Supplementary Note: Sequential mutations in a two-helix minibinder against a Nudix hydrolase domain

The target is a Nudix hydrolase domain-containing protein from Pseudomonadota; its sequence is MQDTTPLRWRPAPGIRFKVLGLHWRGAAVLAAEVPDDDGRIKGMRPLGGSVNFGETAQAAVIREFREELGIDIRTVGAADYVENLFVHHGAPGHEVIAVFEVVFPEGAYESVDRIAFHEDSGTLCHASWVDPDTLDLPGRPALYPDGLRGIIDRRRQAGGPLKGRPPVTGS
The binder is a 70-residue minibinder, and its starting sequence is MSEREQDEHDLESIAIHERALRILQRYLEAALAAGDDEEARNYQAQMAYPRSVLRRARESLQQRQEARRQ

Predicted structure:
Amino acid sequence: MQDTTPLRWRPAPGIRFKVLGLHWRGAAVLAAEVPDDDGRIKGMRPLGGSVNFGETAQAAVIREFREELGIDIRTVGAADYVENLFVHHGAPGHEVIAVFEVVFPEGAYESVDRIAFHEDSGTLCHASWVDPDTLDLPGRPALYPDGLRGIIDRRRQAGGPLKGRPPVTGS
Amino acid sequence: MSEREQDEHDLESIAIHERALRILQRYLEAALAAGDDEEARNYQAQMAYPRSVLRRARESLQQRQEARRQ
């Protein structure tokens, strides 16, 4: 069969397995800026990526931070999981996302407020530390992915890195 | 981790951070040409960590290589 029809690439329907790493500076978590078409930041999404075949979720999050930020992180504790069902450009998506708390090596990005990095596509991205309590408010960026706020809230209650800390108010 | 694995890790660190510095340098030059001093300072500040990792990886690799020659 000769392929002379322009076919837009589409992923086959399937459940994708992804990871995210939460790195905290106080009440603020490192997240990549997701711009809209006008260049405004519509969302903030922590760093991570796809789990490769034959790779554990823990290995994947370590690899993703090495590839994107050039650092060798450690994970703390077990992952929590979120299911993310969404529609992107008319196509349904289904992801299972393992969410880890992560620790940076000494000195990594300590004096940097906004990190420039490239994802695998070569796209320039920027990440910064943002207090999740300033997101999902009118006129403010969303916290991505859906379900992550629930994980953060549960970890605050169960003694995670933010145990006993009130949310930062203001912004 | 074996010495071979340590060498491979250091060589990978060197490649990653050399590439990062080349990219940051291009963006710094573009920001300066555009008169965007805040972006320029951001790119300059970000170069510090890759430089420190690159220095340490090169030193570690060289020390192991010299030890093997003696």

Everything reported here is computed: the complexes are models, and the binding outcomes are predictions drawn from those models, not laboratory measurements. Residues are numbered sequentially along each chain.

The binder meets the target with two helices. Helix 1 runs along a polar patch on the target, where R66 sits in a helix and G70 and D72 in the loop that follows, and then reaches H118 and L124, which belong to strands. In the starting model, binder H9, E12, S13 and I16 all contact target R66, H17 hydrogen-bonds to the backbone of G70, I23 lies against H118, and Y27 contacts H118 and L124. Helix 2 covers the rest of the site. Binder E39 forms a salt bridge with target R114, Y43 lies against A116, Q46 contacts Y109 and I115 and hydrogen-bonds to the backbone of A116, and Y49 rests on I71, G107 and A108. The site therefore combines charged, polar and greasy surfaces. Each design below is compared with the template, meaning the best design so far.

The first design carries the mutation L24V in helix 1. The model ranks it level with the template, which is kept. Binder L24 makes only marginal contact with target A116, and V24 does the same. Exchanging one greasy side chain for a slightly smaller one at the edge of the interface probably changes too little to matter, even though binder A45 now touches target S111.

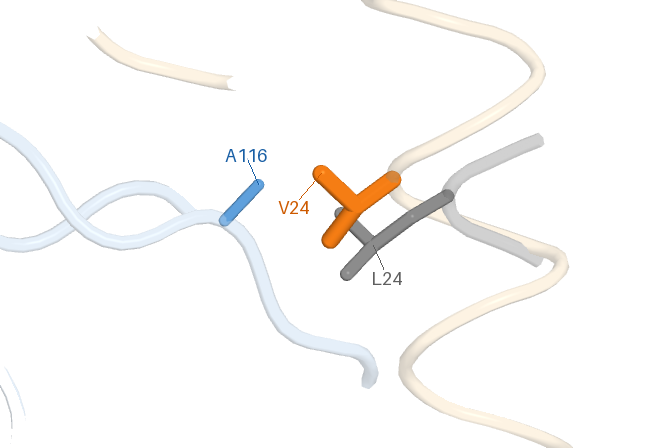
L24V in close-up, with the old side chain in gray, the new one in orange and target residue A116 in blue. In every panel, a dashed line is a polar contact in that particular model; the text goes by what most predictions agree on, which may be fewer bonds.

The second design combines I23H + Y27V, both in helix 1. Again the prediction shows no real difference, and the template stays. H23 still lies against target H118, as I23 does. V27 keeps its contact with L124 but loses both the hydrogen bond and the packing that Y27 offers H118. The contacts do not explain why this loss carries no predicted penalty, and the pair cannot be separated into individual effects.

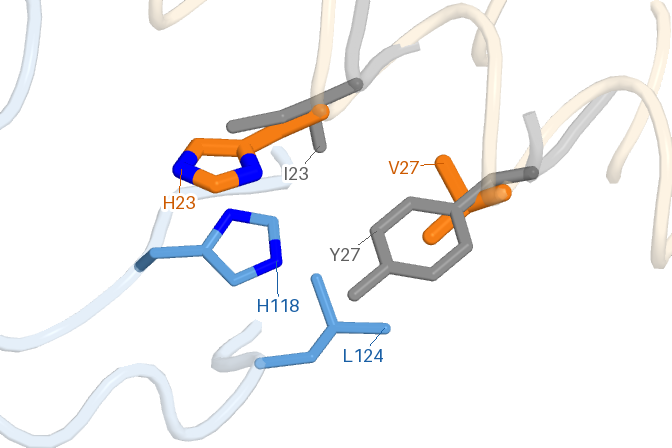
I23H and Y27V in close-up, with target residues H118 and L124.

The third design changes the first of those positions alone, with I23M. It comes out far ahead in the prediction and becomes the new template. Where I23 touches only target H118, M23 reaches A116, F117 and H118. The likely reason is size: methionine's longer, greasy side chain can cover more of this strand. The gain comes despite H9 losing its packing against R66.

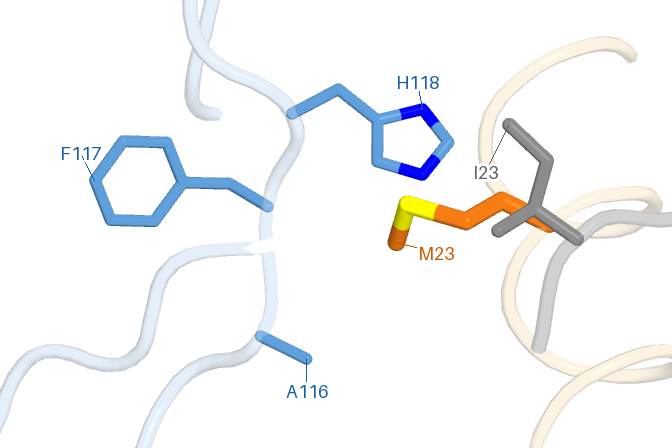
I23M in close-up, with target residues A116, F117 and H118.

The fourth design places a large aromatic residue in helix 2, with E39W. It underperforms the template in silico and is not carried forward. In the template, E39 forms a salt bridge with target R114. W39 lies against R114 and H126 instead, and H9 regains its packing on R66. Since contact area is not lacking, the loss of a negative charge opposite R114 is the more plausible cause.

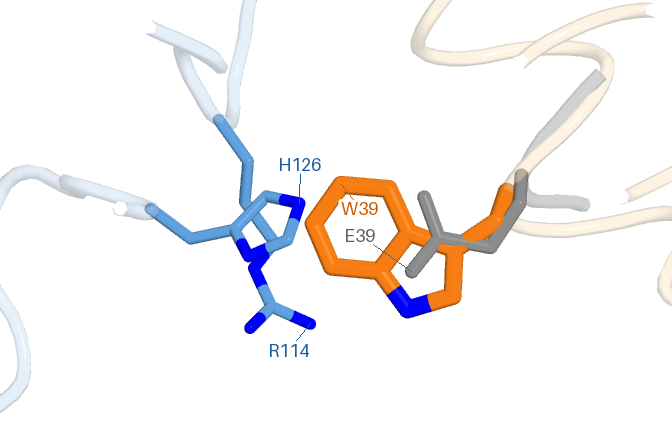
E39W in close-up, with target residues R114 and H126.

The fifth design carries Y43D, also in helix 2. The modelled interface deteriorates badly, and the template remains in place. Y43 packs against target A116 and hydrogen-bonds to H126, whereas D43 hardly meets A116 and has no bond to H126. Nearby, Y27 shifts its packing from H118 to A116, and S13 loses its hydrogen bond to R66. A short, charged side chain is presumably a poor replacement for an aromatic ring beside alanine.

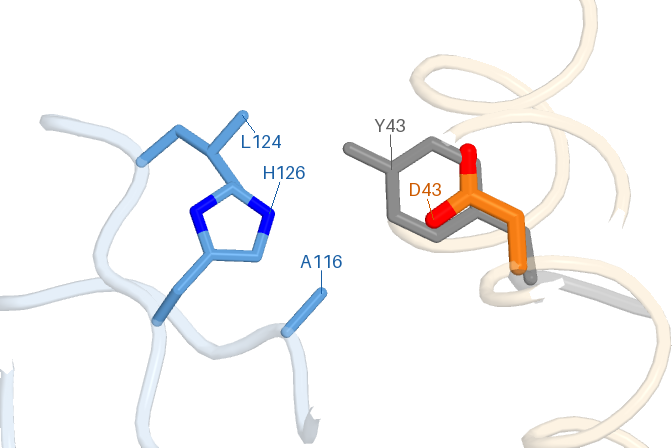
Y43D in close-up, with target residues A116, L124 and H126.

The sixth design makes the same kind of exchange further along helix 2, with Y49D. It is much less likely to bind, by the model, so the template is unchanged. Y49 spreads over target I71, G107 and A108. D49 gives up all three and turns to Y109, packing on it and hydrogen-bonding to its backbone; S13 also loses its bond to R66. The new polar contact does not appear to repay the lost greasy surface.

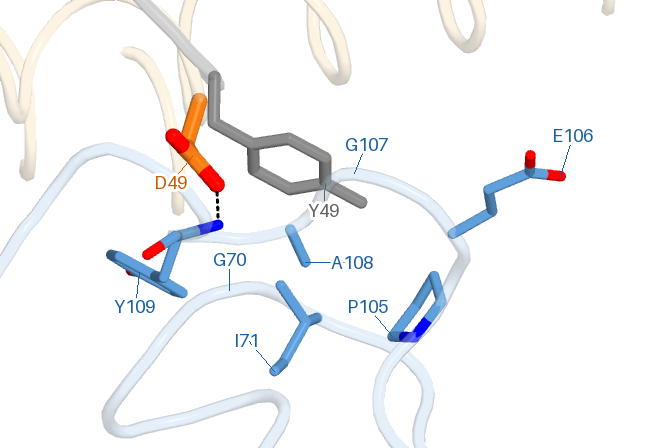
Y49D in close-up, with target residues G70, I71, P105, E106, G107, A108 and Y109.

The seventh design shortens an acidic side chain in helix 1, with E12D. It ranks about even with the template, which is retained. E12 both packs on target R66 and forms a salt bridge with it; D12 keeps the salt bridge but not the packing. Preserving the negative charge may be enough to hold the prediction steady.

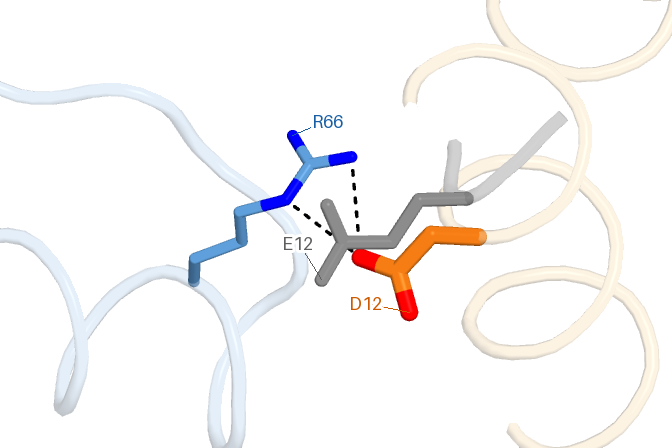
E12D in close-up, with target residue R66.

The eighth design joins Y27R + Y49H, one mutation in each helix. A large predicted loss follows, and the template stands. R27 keeps its packing on target L124 but has neither the hydrogen bond nor the packing that Y27 gives H118. H49 stays on I71 and gains Y109 and a hydrogen bond to the backbone of G70, yet leaves G107 and A108. M23 also loses F117. The smaller ring at position 49 may cover less of the loop, but the two mutations arrive together and their shares cannot be assigned.

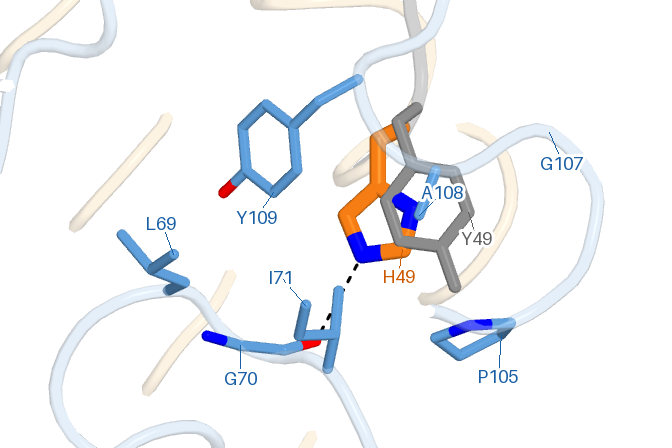
Y49H in close-up, with target residues L69, G70, I71, P105, G107, A108 and Y109.

The ninth design joins E39R + Q46L in helix 2. It falls far behind the template in the prediction and is set aside. In the template, E39 pairs with target R114, while Q46 packs on Y109, I115 and A116 and hydrogen-bonds to the backbone of A116. The model does not place this variant reliably, so its new contacts cannot be read. Like charges facing each other at R39 and R114 offer one plausible reason, though the effect of Q46L is not isolated.

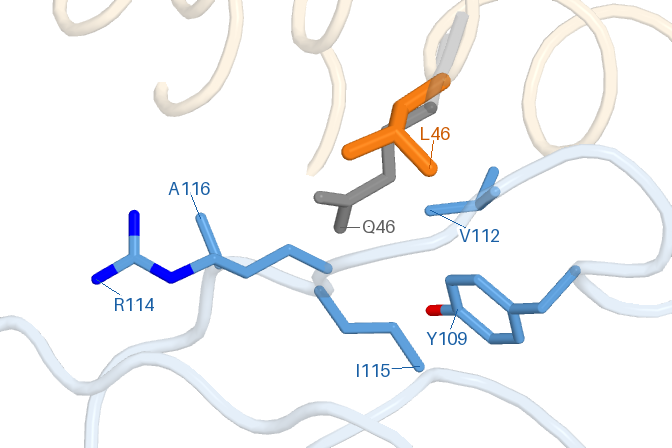
Q46L in close-up, with the variant laid onto the earlier design's pose and target residues Y109, V112, R114, I115 and A116.

The tenth design carries H17Q in helix 1. The modelled interface improves, and this design becomes the template. H17 packs on target G70 and hydrogen-bonds to its backbone; Q17 retains the bond without the packing. Glutamine is evidently able to serve the same polar role, but the listed contacts do not show why it is predicted to do better than histidine.

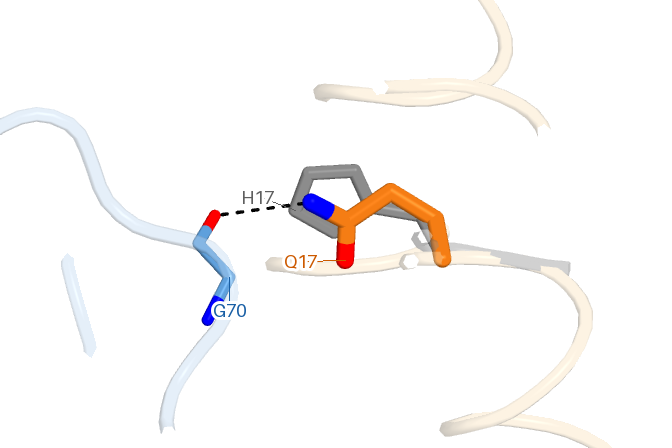
H17Q in close-up, with target residue G70.

The eleventh design tests Y27K on its own. It is less likely to bind, by the model, and the template is kept. Y27 hydrogen-bonds to target H118 and packs on L124. K27 loses the bond and has only slight contact with L124, while M23 lets go of F117. A charged amine is probably an unfavorable neighbor for leucine.

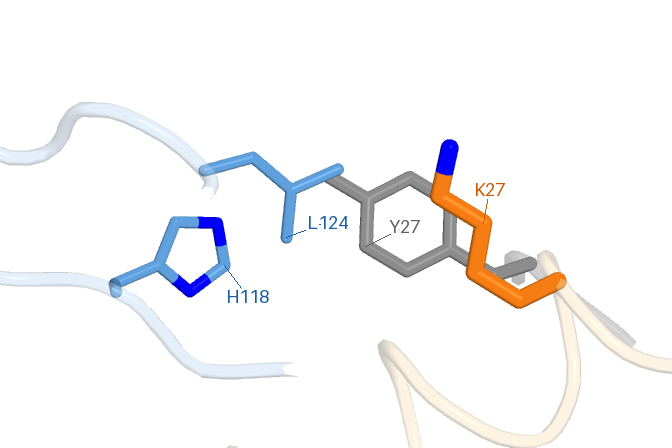
Y27K in close-up, with target residues H118 and L124.

The twelfth design pairs S13Q + Q17Y, both in helix 1. It trails the template by a wide margin in silico, and the template does not change. S13 hydrogen-bonds to target R66, and Q17 to the backbone of G70. The variant has no dependable modelled placement, so the fate of these bonds is unknown. Two larger side chains may crowd this polar stretch, but neither mutation can be blamed separately.

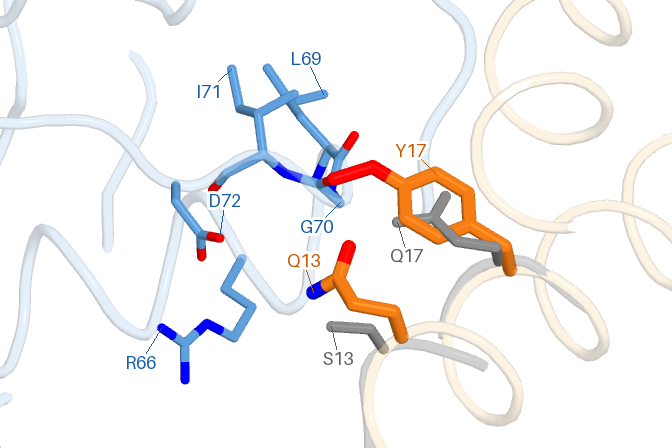
S13Q and Q17Y in close-up, with target residues R66, L69, G70, I71 and D72.

The thirteenth design joins A20I in helix 1 + V53A in helix 2. It strongly outperforms the template in the prediction and takes its place. A20 has no lasting target contact, whereas I20 packs on target L69, a greasy pairing that plausibly contributes. Position 53 makes no lasting contact before or after. Elsewhere, R19 gains a hydrogen bond to the backbone of E67, and P50 now packs on Y109. The contacts point toward I20, but the two mutations are never tested apart.

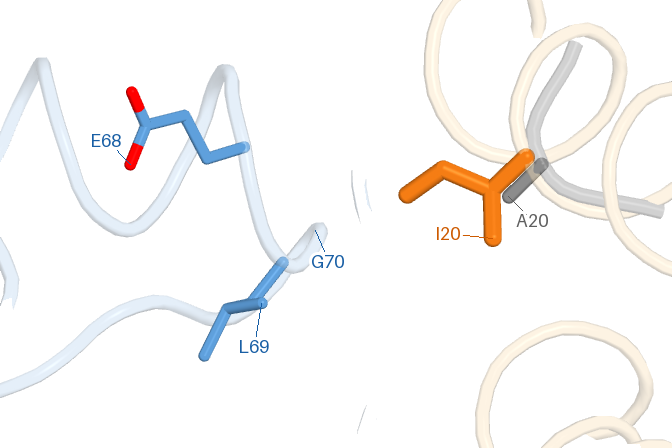
A20I in close-up, with target residues E68, L69 and G70.

The fourteenth design returns to helix 2 with Y49K. The predicted loss is large, and the template holds. Y49 now packs on target I71, G107, A108 and Y109; K49 has no lasting contact with any of them, and P50 also leaves Y109. E12 gains packing on R66, which evidently does not compensate. A flexible, charged chain seems ill suited to a surface that favors a broad aromatic ring.

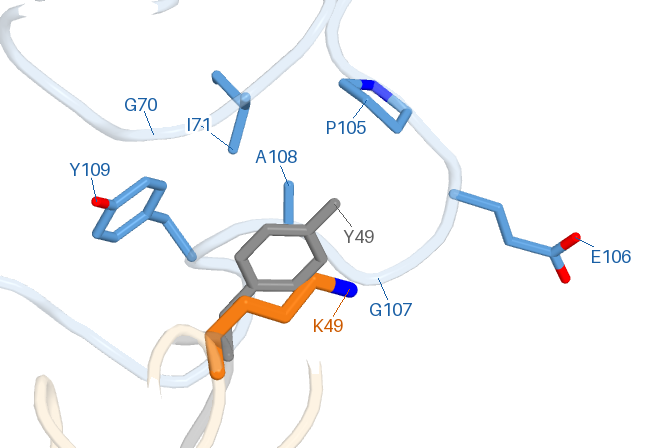
Y49K in close-up, with target residues G70, I71, P105, E106, G107, A108 and Y109.

The fifteenth design carries E12P in helix 1. It comes out behind in the prediction, leaving the template as it was. The salt bridge between E12 and target R66 disappears, and P12 makes only faint contact with R66. S13 loses its bond to R66 as well, although H9 gains one to D72. The missing negative charge is a reasonable explanation, consistent with the neutral result for E12D.

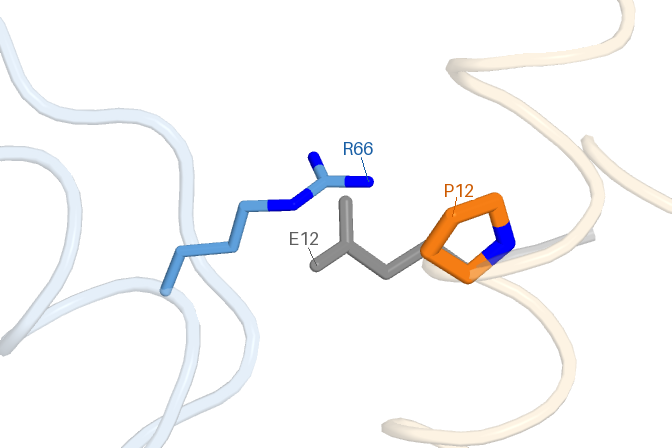
E12P in close-up, with target residue R66.

The best design overall is therefore the thirteenth, which carries H17Q, A20I, I23M and V53A and is predicted to bind far better than the starting design; its sequence is MSEREQDEHDLESIAIQERILRMLQRYLEAALAAGDDEEARNYQAQMAYPRSALRRARESLQQRQEARRQ

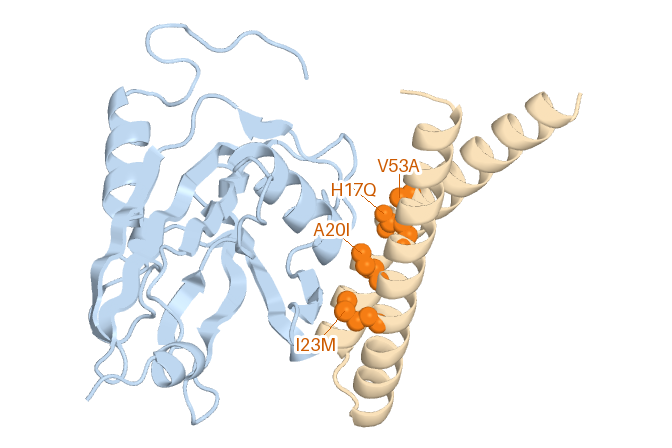
The whole final complex, with the target in pale blue, the binder in pale orange, and the side chains that differ from the start shown as orange spheres.

Taken together, the predictions favor a binder that matches each part of this site with its own chemistry. Opposite target R66, position 12 needs a negative charge: aspartate serves about as well as glutamate, while proline does worse. Opposite R114, glutamate at position 39 is preferred to tryptophan, and arginine also fares badly there, though only alongside Q46L. Near the backbone of G70, glutamine is the best residue tried at position 17; tyrosine fails there, but only together with S13Q.

The greasy parts of the site want size and shape. Methionine at position 23 suits the A116 to H118 strand, and isoleucine at position 20 probably helps by covering L69, with some doubt because V53A came with it. Tyrosine at position 49 is the firmest requirement, since aspartate and lysine each bring a large predicted loss and histidine does so in combination. Tyrosine at position 43 is likewise much preferred to aspartate. Position 27 is more tolerant: lysine is predicted to be worse than tyrosine, yet valine costs nothing visible when paired with I23H. What to avoid, then, is charge placed against the greasy loop and strands, and the loss of acidic partners for the two arginines.